Target, the disulfide bond formation protein DsbA from Rhodobacterales: MTTALPQSAIEVTIVSDVMCPWCIIGYRQLEQAMADTGINASIRWEPFELNPDMPVTGQNTSEHIQQKYGSTPEQSEQSRAQMKTLGESLGFAFNWTPKTHMWNTFITHQLLEFALSEGKQHQLKLALFEAHFTDQRDLSQTDVLVDIAATVGLDTDKAKRIIESGELGAITREKQQYWQARGITGVPSMIFGGKYLVTGAQGVAAYTDILKRTAAEAATV

Starting design, a 67-residue minibinder: MKTLVEELEELFEKLEVSEKGYKKLRKEEKRLSKKYGADAMYLFFSYLYQYKKKNNVDPSAFIFKFE

This is the structural model for those sequences.
Amino acid sequence: MTTALPQSAIEVTIVSDVMCPWCIIGYRQLEQAMADTGINASIRWEPFELNPDMPVTGQNTSEHIQQKYGSTPEQSEQSRAQMKTLGESLGFAFNWTPKTHMWNTFITHQLLEFALSEGKQHQLKLALFEAHFTDQRDLSQTDVLVDIAATVGLDTDKAKRIIESGELGAITREKQQYWQARGITGVPSMIFGGKYLVTGAQGVAAYTDILKRTAAEAATV
Amino acid sequence: MKTLVEELEELFEKLEVSEKGYKKLRKEEKRLSKKYGADAMYLFFSYLYQYKKKNNVDPSAFIFKFE
């Protein structure tokens, strides 16, 4: 008979936006690090909007980047090619096209809050990444969002009500303000064990190191 | 008069492979996000990725304490 309890429950909070390609890259790198080390983490996703002023109808990605940053189409394409190659090595497909849009994500964060209360947040977050980046679905459409929610086992009537009513808007804004007040200015921002911050997608080796460090510190309490 | 791309090129060209350089980079991340908006970090992280590959940067260089 063994009575030993594992001290392996590491909490990782990921401040993220669905429109952020470095967020899914970073998560896949963390996932690989968890598999490599055997250290599991309890993942909680937290809201951040890269473009809070994005129109409800969205904006073409190339047009948005040129208008906001002044970067050339060539510079933007080089960055996307880099991410596409990196994604392929992690088993994630970025299927950008000239028609790809950026969408307002405020509703998706509300849906993620609903999914959290239903124990489905992680699955929904991953499904939203795939729907946007891989499948090129229009995340501005209620019926698309409800369909995505259904694929992870959420009640579709409740999901539709959440989307149409905006009732989770206030809690979503409170969470966004909380993270901004704590110095989170970009995504992904991953917080390990409440103690260590890693910004940006830093690679499997970095996540391996911080997982081991965090687990070792939890074991010595 | 500098564009975001010009600022990024200058920053990463001069960035020291050292703890001092990595702390500067963290400050620059915050500054550039405030100046250009948060989705400018899409380009910032692309430049950082290439910098780390080119300079064989310690994997743990960008782990910081969280308050």
């Amino acid at each position: 008979m063994t009575t030993a309890l594992p001290q392996s429950a590491i909490e990782v909070t990921i401040v993220s936006d669905v429109m952020c390609p470095w967020c899914i890259i970073g998560y896949r790198q963390l996932e690989q690090a968890m598999a490599d080390t055997g250290i599991n983490a309890s993942i909680r996703w937290e809201p951040f909007e890269l473009n809070p002023d994005m129109p409800v109808t969205g904006q073409n990605t190339s047009e948005h980047i040129q208008q906001k940053y002044g970067s050339t189409p060539e510079q933007s394409e080089q960055s996307r090619a880099q991410m596409k190659t990196l994604g392929e090595s992690l088993g994630f497909a970025f299927n950008w096209t000239p028609k790809t849009h950026m969408w307002n994500t405020f509703i998706t964060h509300q849906l993620l809050e609903f999914a959290l209360s239903e124990g489905k947040q992680h699955q929904l977050k991953l499904a939203l990444f795939e729907a946007h980046f891989t499948d090129q679905r229009d995340l501005s459409q209620t019926d698309v969002l409800v369909d995505i929610a259904a694929t992870v086992g959420l009640d579709t009537d409740k999901a539709k009500r959440i989307i149409e009513s905006g009732e989770l808007g206030a809690i979503t804004r409170e969470k966004q303000q909380y993270w901004q007040a704590r110095g989170i200015t970009g995504v992904p921002s991953m917080i390990f064990g409440g103690k260590y911050l890693v910004t940006g997608a830093q690679g499997v080796a970095a996540y391996t190191d911080i997982l081991k460090r965090t687990a070792a510190e939890a074991a010595t309490v | 008069m500098k564009t975001l791309v010009e600022e990024l090129e200058e920053l990463f060209e001069k960035l020291e492979v050292s703890e001092k350089g990595y702390k500067k980079l963290r400050k620059e991340e915050k500054r550039l996000s405030k100046k250009y908006g948060a989705d400018a970090m899409y380009l910032f992280f692309s430049y950082l990725y290439q910098y780390k590959k080119k300079n064989n940067v310690d994997p743990s260089a960008f782990i910081f304490k969280f308050e």

The binder's third helix lies across the target's active-site residues P21 and W22, between a helical region carrying Y69, S79 and M83 and loops carrying T185, G186 and Q202. The binder's first two helices add contacts at the edges, and its C-terminal tail runs along the target strand from K195 to T199. All structures here are computed, and the effect of each change is inferred from a prediction model, not measured.

The first variant is K52S. In the starting design, K52 on the binder's third helix hydrogen-bonds to target Q202, including its backbone. Predicted binding is weaker with serine, and the starting design remains the current lead. S52 makes no lasting contact, and the hydrogen bond from binder S60 to target D209 also goes. Serine is probably too short to span the gap that lysine bridges.

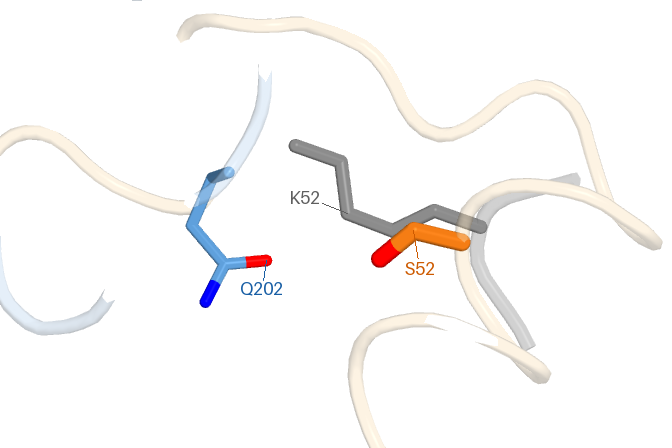
K52S beside target Q202, with the old side chain in gray, the new one in orange and target residues in blue. Here and below, any dashes link polar atoms that lie close in one sampled model; the text goes by what most predictions agree on, which may be fewer bonds.

F66Y alters the binder's tail, where phenylalanine nestles among target W179, R182, I191, Y196 and L197 and makes a main-chain hydrogen bond with K195. The predicted effect is strongly negative, so F66 stays. Tyrosine keeps all of this except the W179 contact. Its hydroxyl may be the problem, since a polar tip is costly to bury among largely hydrophobic neighbors.

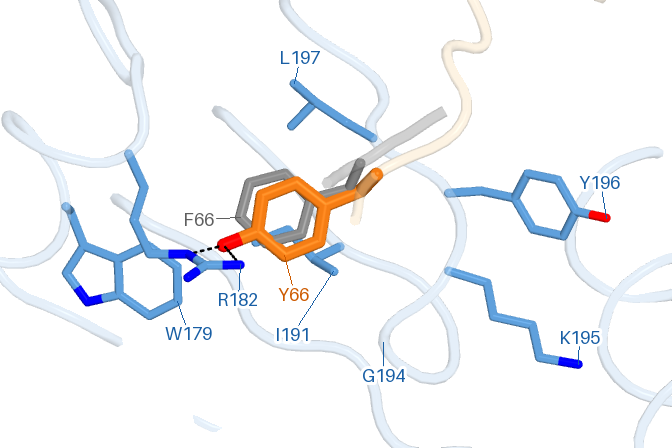
F66Y among target W179, R182, I191, K195, Y196 and L197.

M41F replaces a third-helix methionine that rests on target G186. This variant ranks lower and is dropped. The ring touches more of the target loop, T185 through V187, but binder A40 no longer packs against target Y69. I suspect the rigid ring nudges the helix out of place.

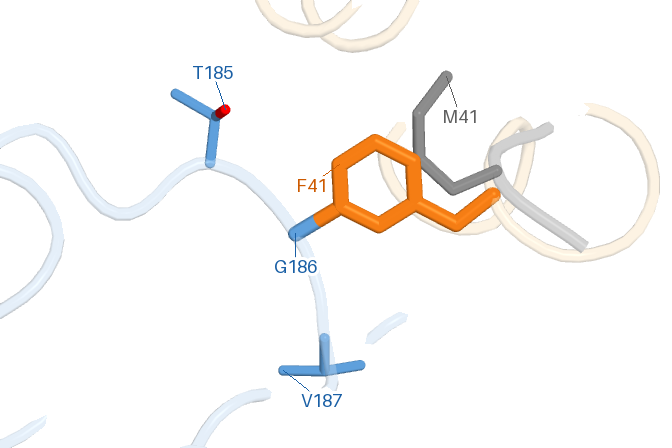
M41F with target T185, G186 and V187.

One residue along, Y42E changes a tyrosine that contacts target P21, I65 and M83 while its backbone hydrogen-bonds to W22. The change is predicted to improve binding, and this becomes the current lead. Glutamate gives up I65, keeps the rest and now packs against W22, while binder E29 settles against target T199. A slimmer side chain may fit better here, and a carboxylate could suit the partial positive charge at the start of the target's active-site helix.

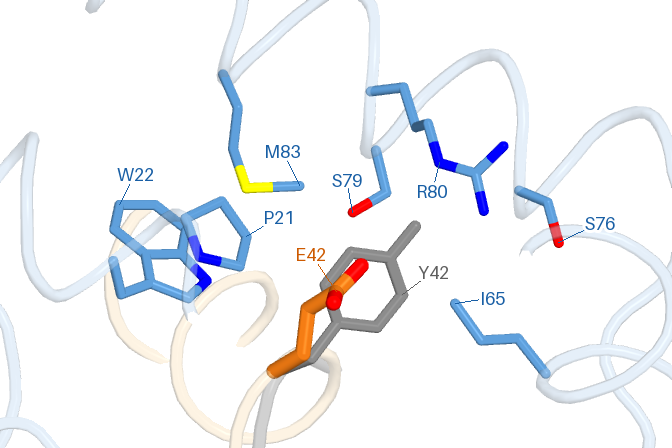
Y42E with target P21, W22, I65 and M83.

On the binder's first helix, L4D swaps out a leucine that leans on target Y69. Predicted binding is much weaker, and leucine is retained. Aspartate loses that contact, binder D39 loses its hydrogen bond to the same tyrosine, and binder E42 no longer packs against target W22. A nonpolar cover on Y69 seems to steady the surrounding interface in a way an acid cannot.

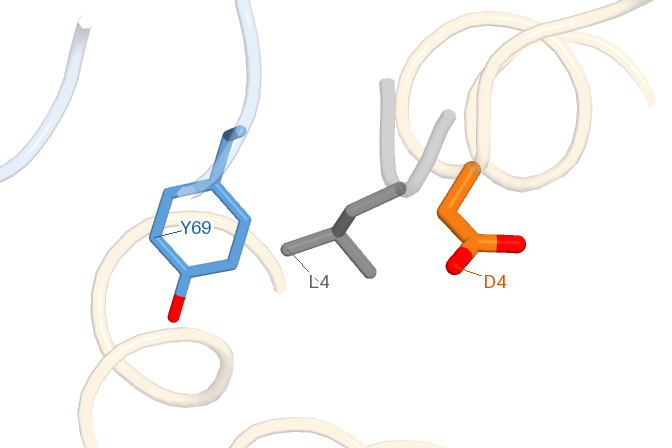
L4D beside target Y69.

S46R lengthens a third-helix serine that hydrogen-bonds to target S79. The variant ranks far lower and is discarded. Arginine itself looks well connected, lying against target W22 and S79 and hydrogen-bonding to S79 and Q82. But binder D39, E42 and Q50 lose packing against target N51, M83 and Q82, respectively. The likely cause is crowding, with the large side chain displacing its neighbors.

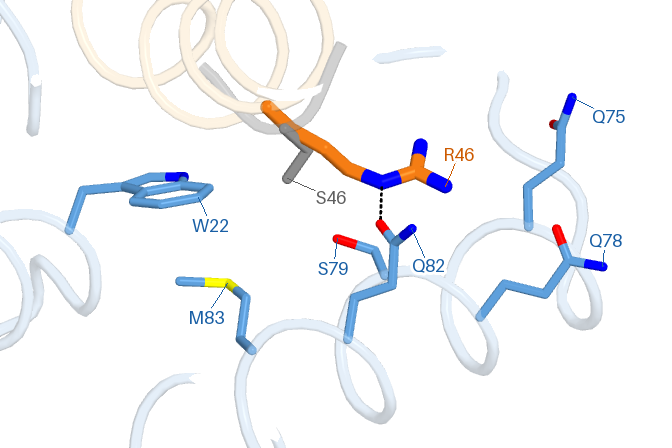
S46R with target W22, S79, Q82 and M83.

L48F concerns a binder leucine that only grazes target Q202. The predicted effect is negative, leaving the current lead in place. Phenylalanine engages Q202 no better, and binder F62 loses its hold on that residue, although binder V5 gains a contact with target Q75. Extra hydrophobic bulk appears to offer little beside this polar side chain.

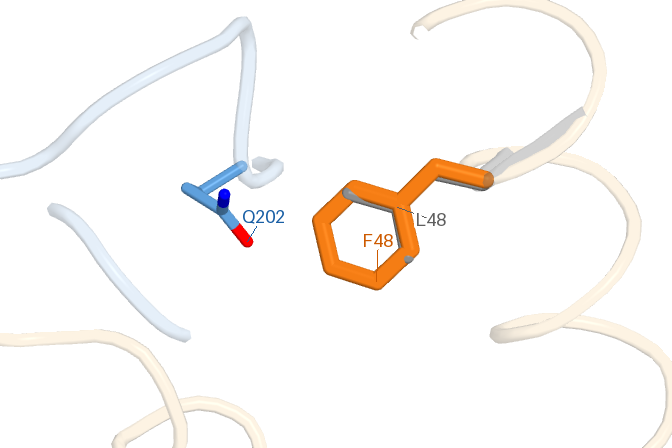
L48F beside target Q202.

Back in the tail, P59V replaces a proline that sits against target A205 and A206. The ranking is essentially unchanged, and proline stays. Valine keeps A205 and trades A206 for D209, while binder S60 loses its hydrogen bond to D209. Either compact nonpolar residue seems adequate here.

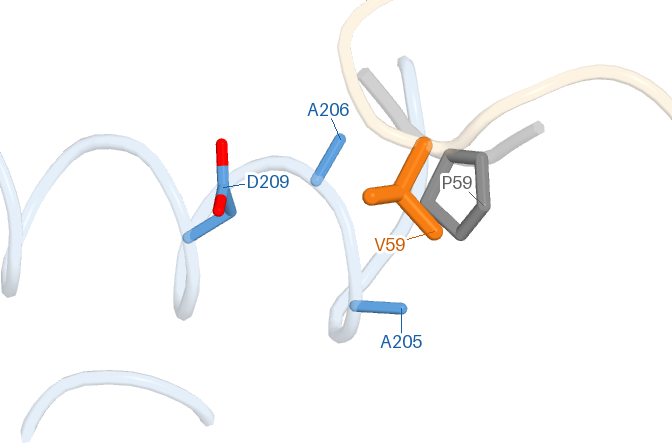
P59V with target A205, A206 and D209.

A38S adds a hydroxyl to a third-helix alanine that packs against target F48 and L50. It is predicted to impair binding and is not kept. Serine touches the same residues, and only the packing of binder E29 on target T199 is lost. The contacts explain little, though a hydroxyl is plausibly a poor match for this greasy patch.

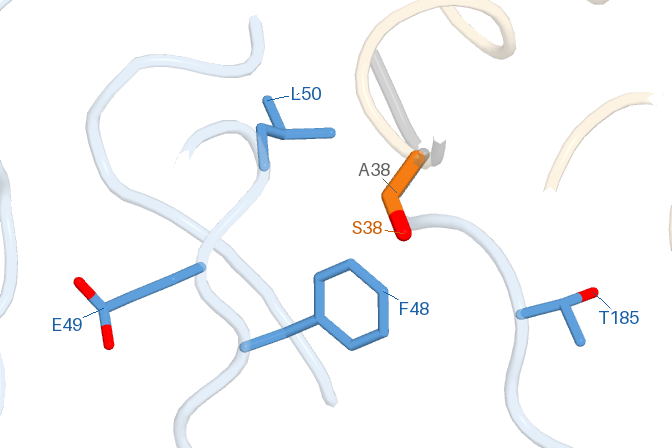
A38S with target F48 and L50.

L48Q returns to the binder leucine at the fringe of target Q202. Predicted binding is stronger, so the current lead now carries Y42E+L48Q. Glutamine hydrogen-bonds to Q202, and binder V5 picks up target Q75, while binder E29 and A38 lose packing against target T199 and L50. Taken with the phenylalanine result, this suggests that Q202 is better served here by a polar partner than by a hydrophobic one.

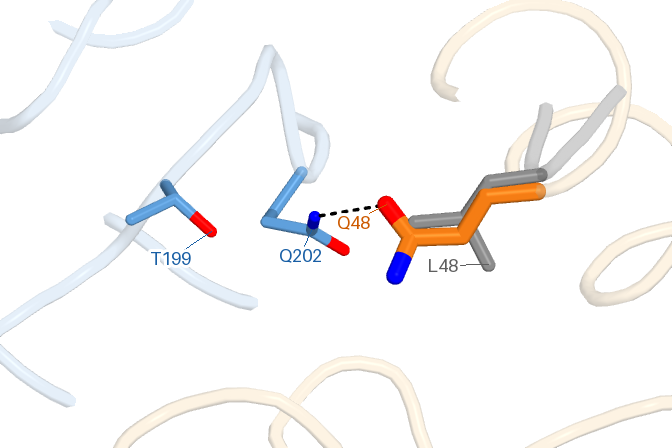
L48Q with target T199 and Q202.

F66L revisits the tail phenylalanine lodged among target W179, R182, I191, Y196 and L197. Predicted binding hardly moves, and F66 is retained. Leucine lets go of W179 and Y196 but keeps the others, and it packs against K195 while preserving the main-chain bond. Since leucine and tyrosine both lose W179, that loss is unlikely to explain the tyrosine result. Staying nonpolar seems to matter more than being aromatic.

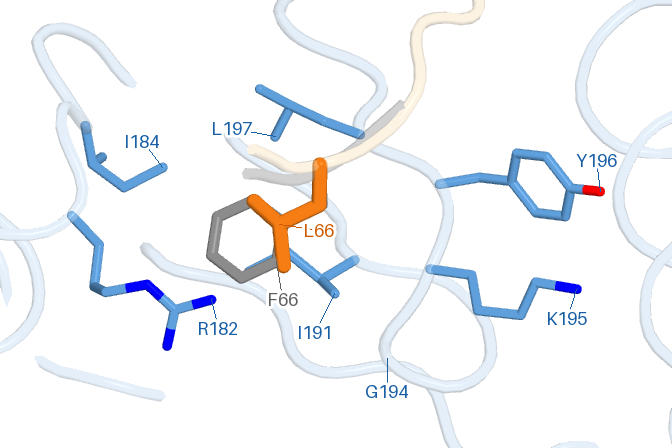
F66L among target R182, I191, K195, Y196 and L197.

Y36F+M41L combines changes on the binder's second and third helices. Y36 packs against target Y69 and bonds to it through the backbone, while M41 by now only brushes target T185 and G186. The pair ranks higher, and both changes join the current lead. Yet F36 only skims target K68 and Y69, and L41 is as loosely engaged as methionine was. Binder E29 and S46 gain packing against target T199 and S79, while binder Y49 and Q50 lose target W22 and Q82. A subtle reseating of the helices may be responsible, but the contacts give no clear explanation, and neither change can be credited alone.

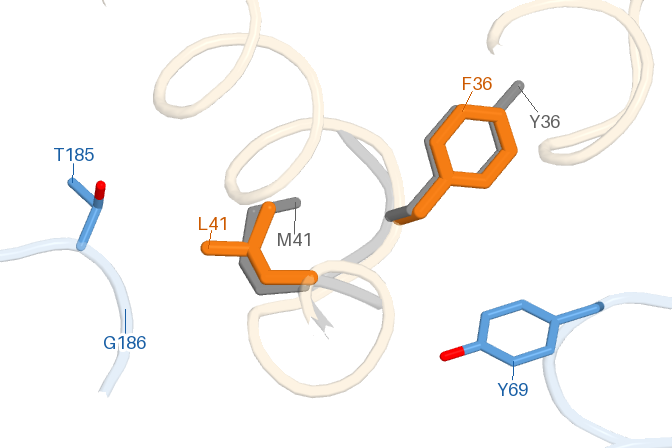
Y36F+M41L with target Y69, T185 and G186.

K30E reverses the charge of a second-helix lysine in marginal contact with target G183 and T185. The predicted effect is neutral, and lysine stays. Glutamate is equally peripheral, which is probably why its charge makes so little difference.

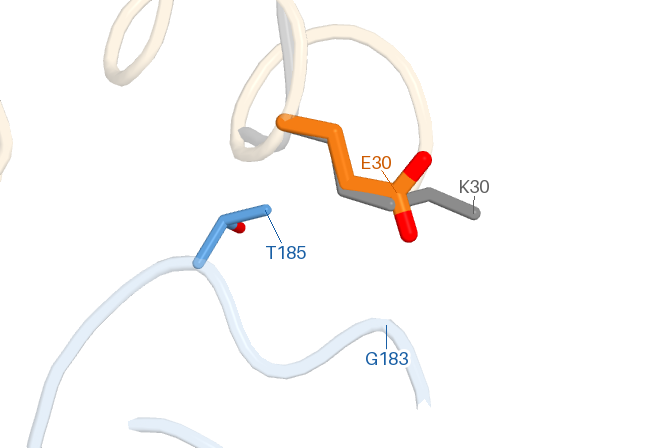
K30E with target G183 and T185.

L4E+Q50H changes the binder leucine on target Y69 along with a third-helix glutamine that just reaches target Q82. Together they are predicted to impair binding severely, and neither is kept. E4 still touches Y69 and H50 packs against Q82, while binder S46 loses its packing on target S79. The changes cannot be separated, but the earlier aspartate result makes an acid at position 4 the natural suspect, even when it is long enough to maintain contact.

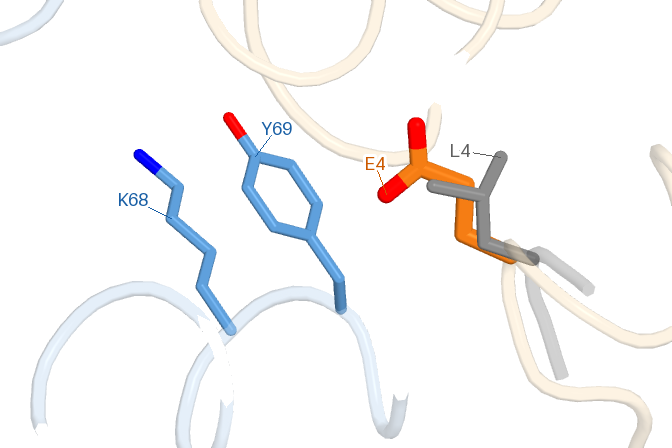
L4E with target K68 and Y69.

Y47R replaces a third-helix tyrosine that makes only glancing contact with target Q75. It ranks about level with the current lead, which is kept. Arginine finds no stable partner. Nearby contacts reshuffle, with binder S46 gaining a hydrogen bond to target Q82 and binder Y49 shifting from Q82 toward target W22 and Q29. Position 47 apparently contributes little directly.

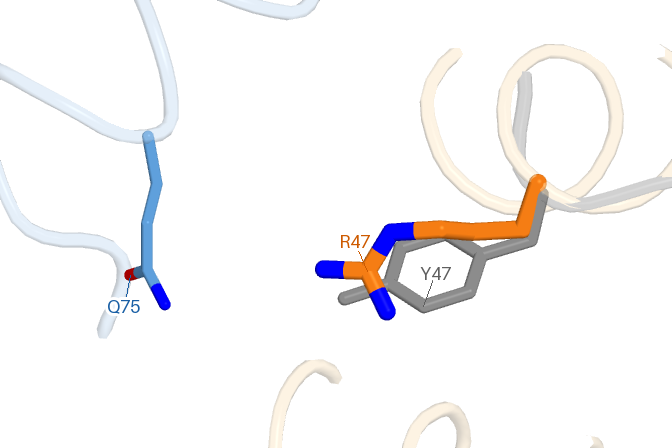
Y47R beside target Q75.

F62Y adds a hydroxyl to the tail phenylalanine that lies against target Q202. Predicted binding is about the same, so the change is not adopted. Tyrosine preserves the packing. Unlike at position 66, the hydroxyl is tolerated, presumably because the surroundings are more polar or more open to water.

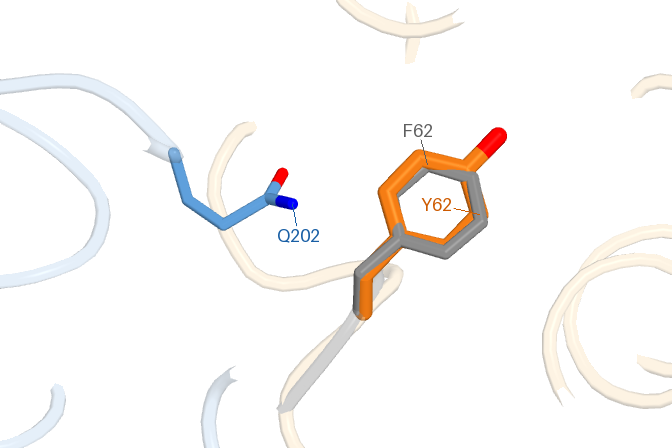
F62Y beside target Q202.

F45L+Y47H changes two residues on the binder's third helix. F45 packs against target W22, T199 and G200, and Y47 sits at the edge of target Q75. The predicted effect is negative, and the pair is set aside. L45 keeps W22 and G200 but not T199, H47 has no persistent contact, and binder E29 and S46 lose packing as well. Because position 47 tolerates arginine, the smaller side chain at 45 is the likelier cause, though it is not tested alone.

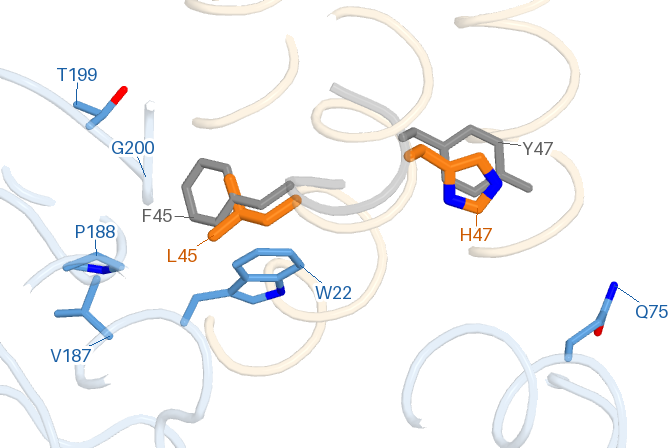
F45L+Y47H with target W22, Q75, T199 and G200.

L41I+F62K alters the binder leucine that skirts target T185 and G186, together with the binder ring that rests on target Q202. This variant ranks far lower, and the current lead stands. I41 packs against G186, but K62 makes no lasting contact. Binder Q48 also loses its hydrogen bond to Q202, and binder K52 its bond to that residue's backbone. This suggests that the ring at 62 organizes the cluster around Q202, although a β-branched isoleucine in the helix could share the blame.

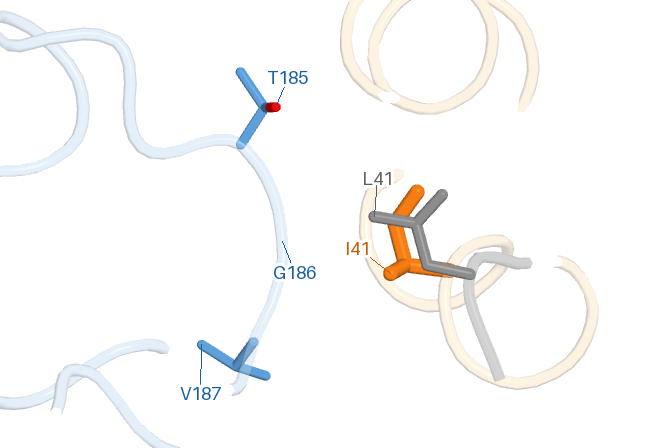
L41I with target T185, G186 and V187.

The best design overall carries Y36F+M41L+Y42E+L48Q. It ranks far higher than the start, with a confidently predicted interface.

Final design: MKTLVEELEELFEKLEVSEKGYKKLRKEEKRLSKKFGADALELFFSYQYQYKKKNNVDPSAFIFKFE

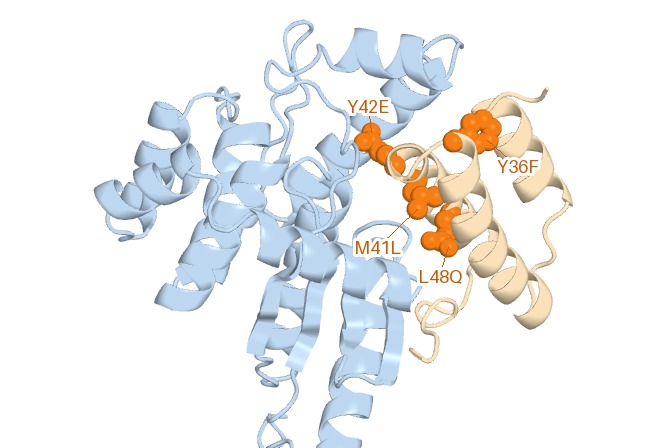
The final complex, with the target in pale blue, the binder in pale orange and the side chains that differ from the start as orange spheres.

For this target, the predictions favor a closely fitted third helix. They prefer glutamate to tyrosine at binder position 42, against target P21, W22 and M83, and small residues on either side: alanine at 38 against target F48 and serine at 46 against target S79. Phenylalanine at 45 is probably worth keeping over target W22 and T199. Around target Y69 they favor leucine at binder position 4. Binder D39, with its hydrogen bonds to target H64 and Y69 and salt bridge to K68, also looks central, though it is never varied.

At target Q202, the predictions favor long polar side chains, glutamine at binder 48 and lysine at 52, alongside an aromatic ring at 62. The tail pairs with the target strand through the backbones of binder 64 and 66, and does best with a nonpolar side chain, phenylalanine or leucine, at 66. Phenylalanine at 36 and leucine at 41 are supported only as a pair, while binder positions 30, 47 and 59 tolerate the single changes tried.

The predictions argue against an acid at binder position 4, a hydroxyl at 38 or 66, a short side chain at 52, and added bulk at 41, 46 or 48. A larger residue can touch more of this target and still rank lower, apparently because it unsettles the contacts around it.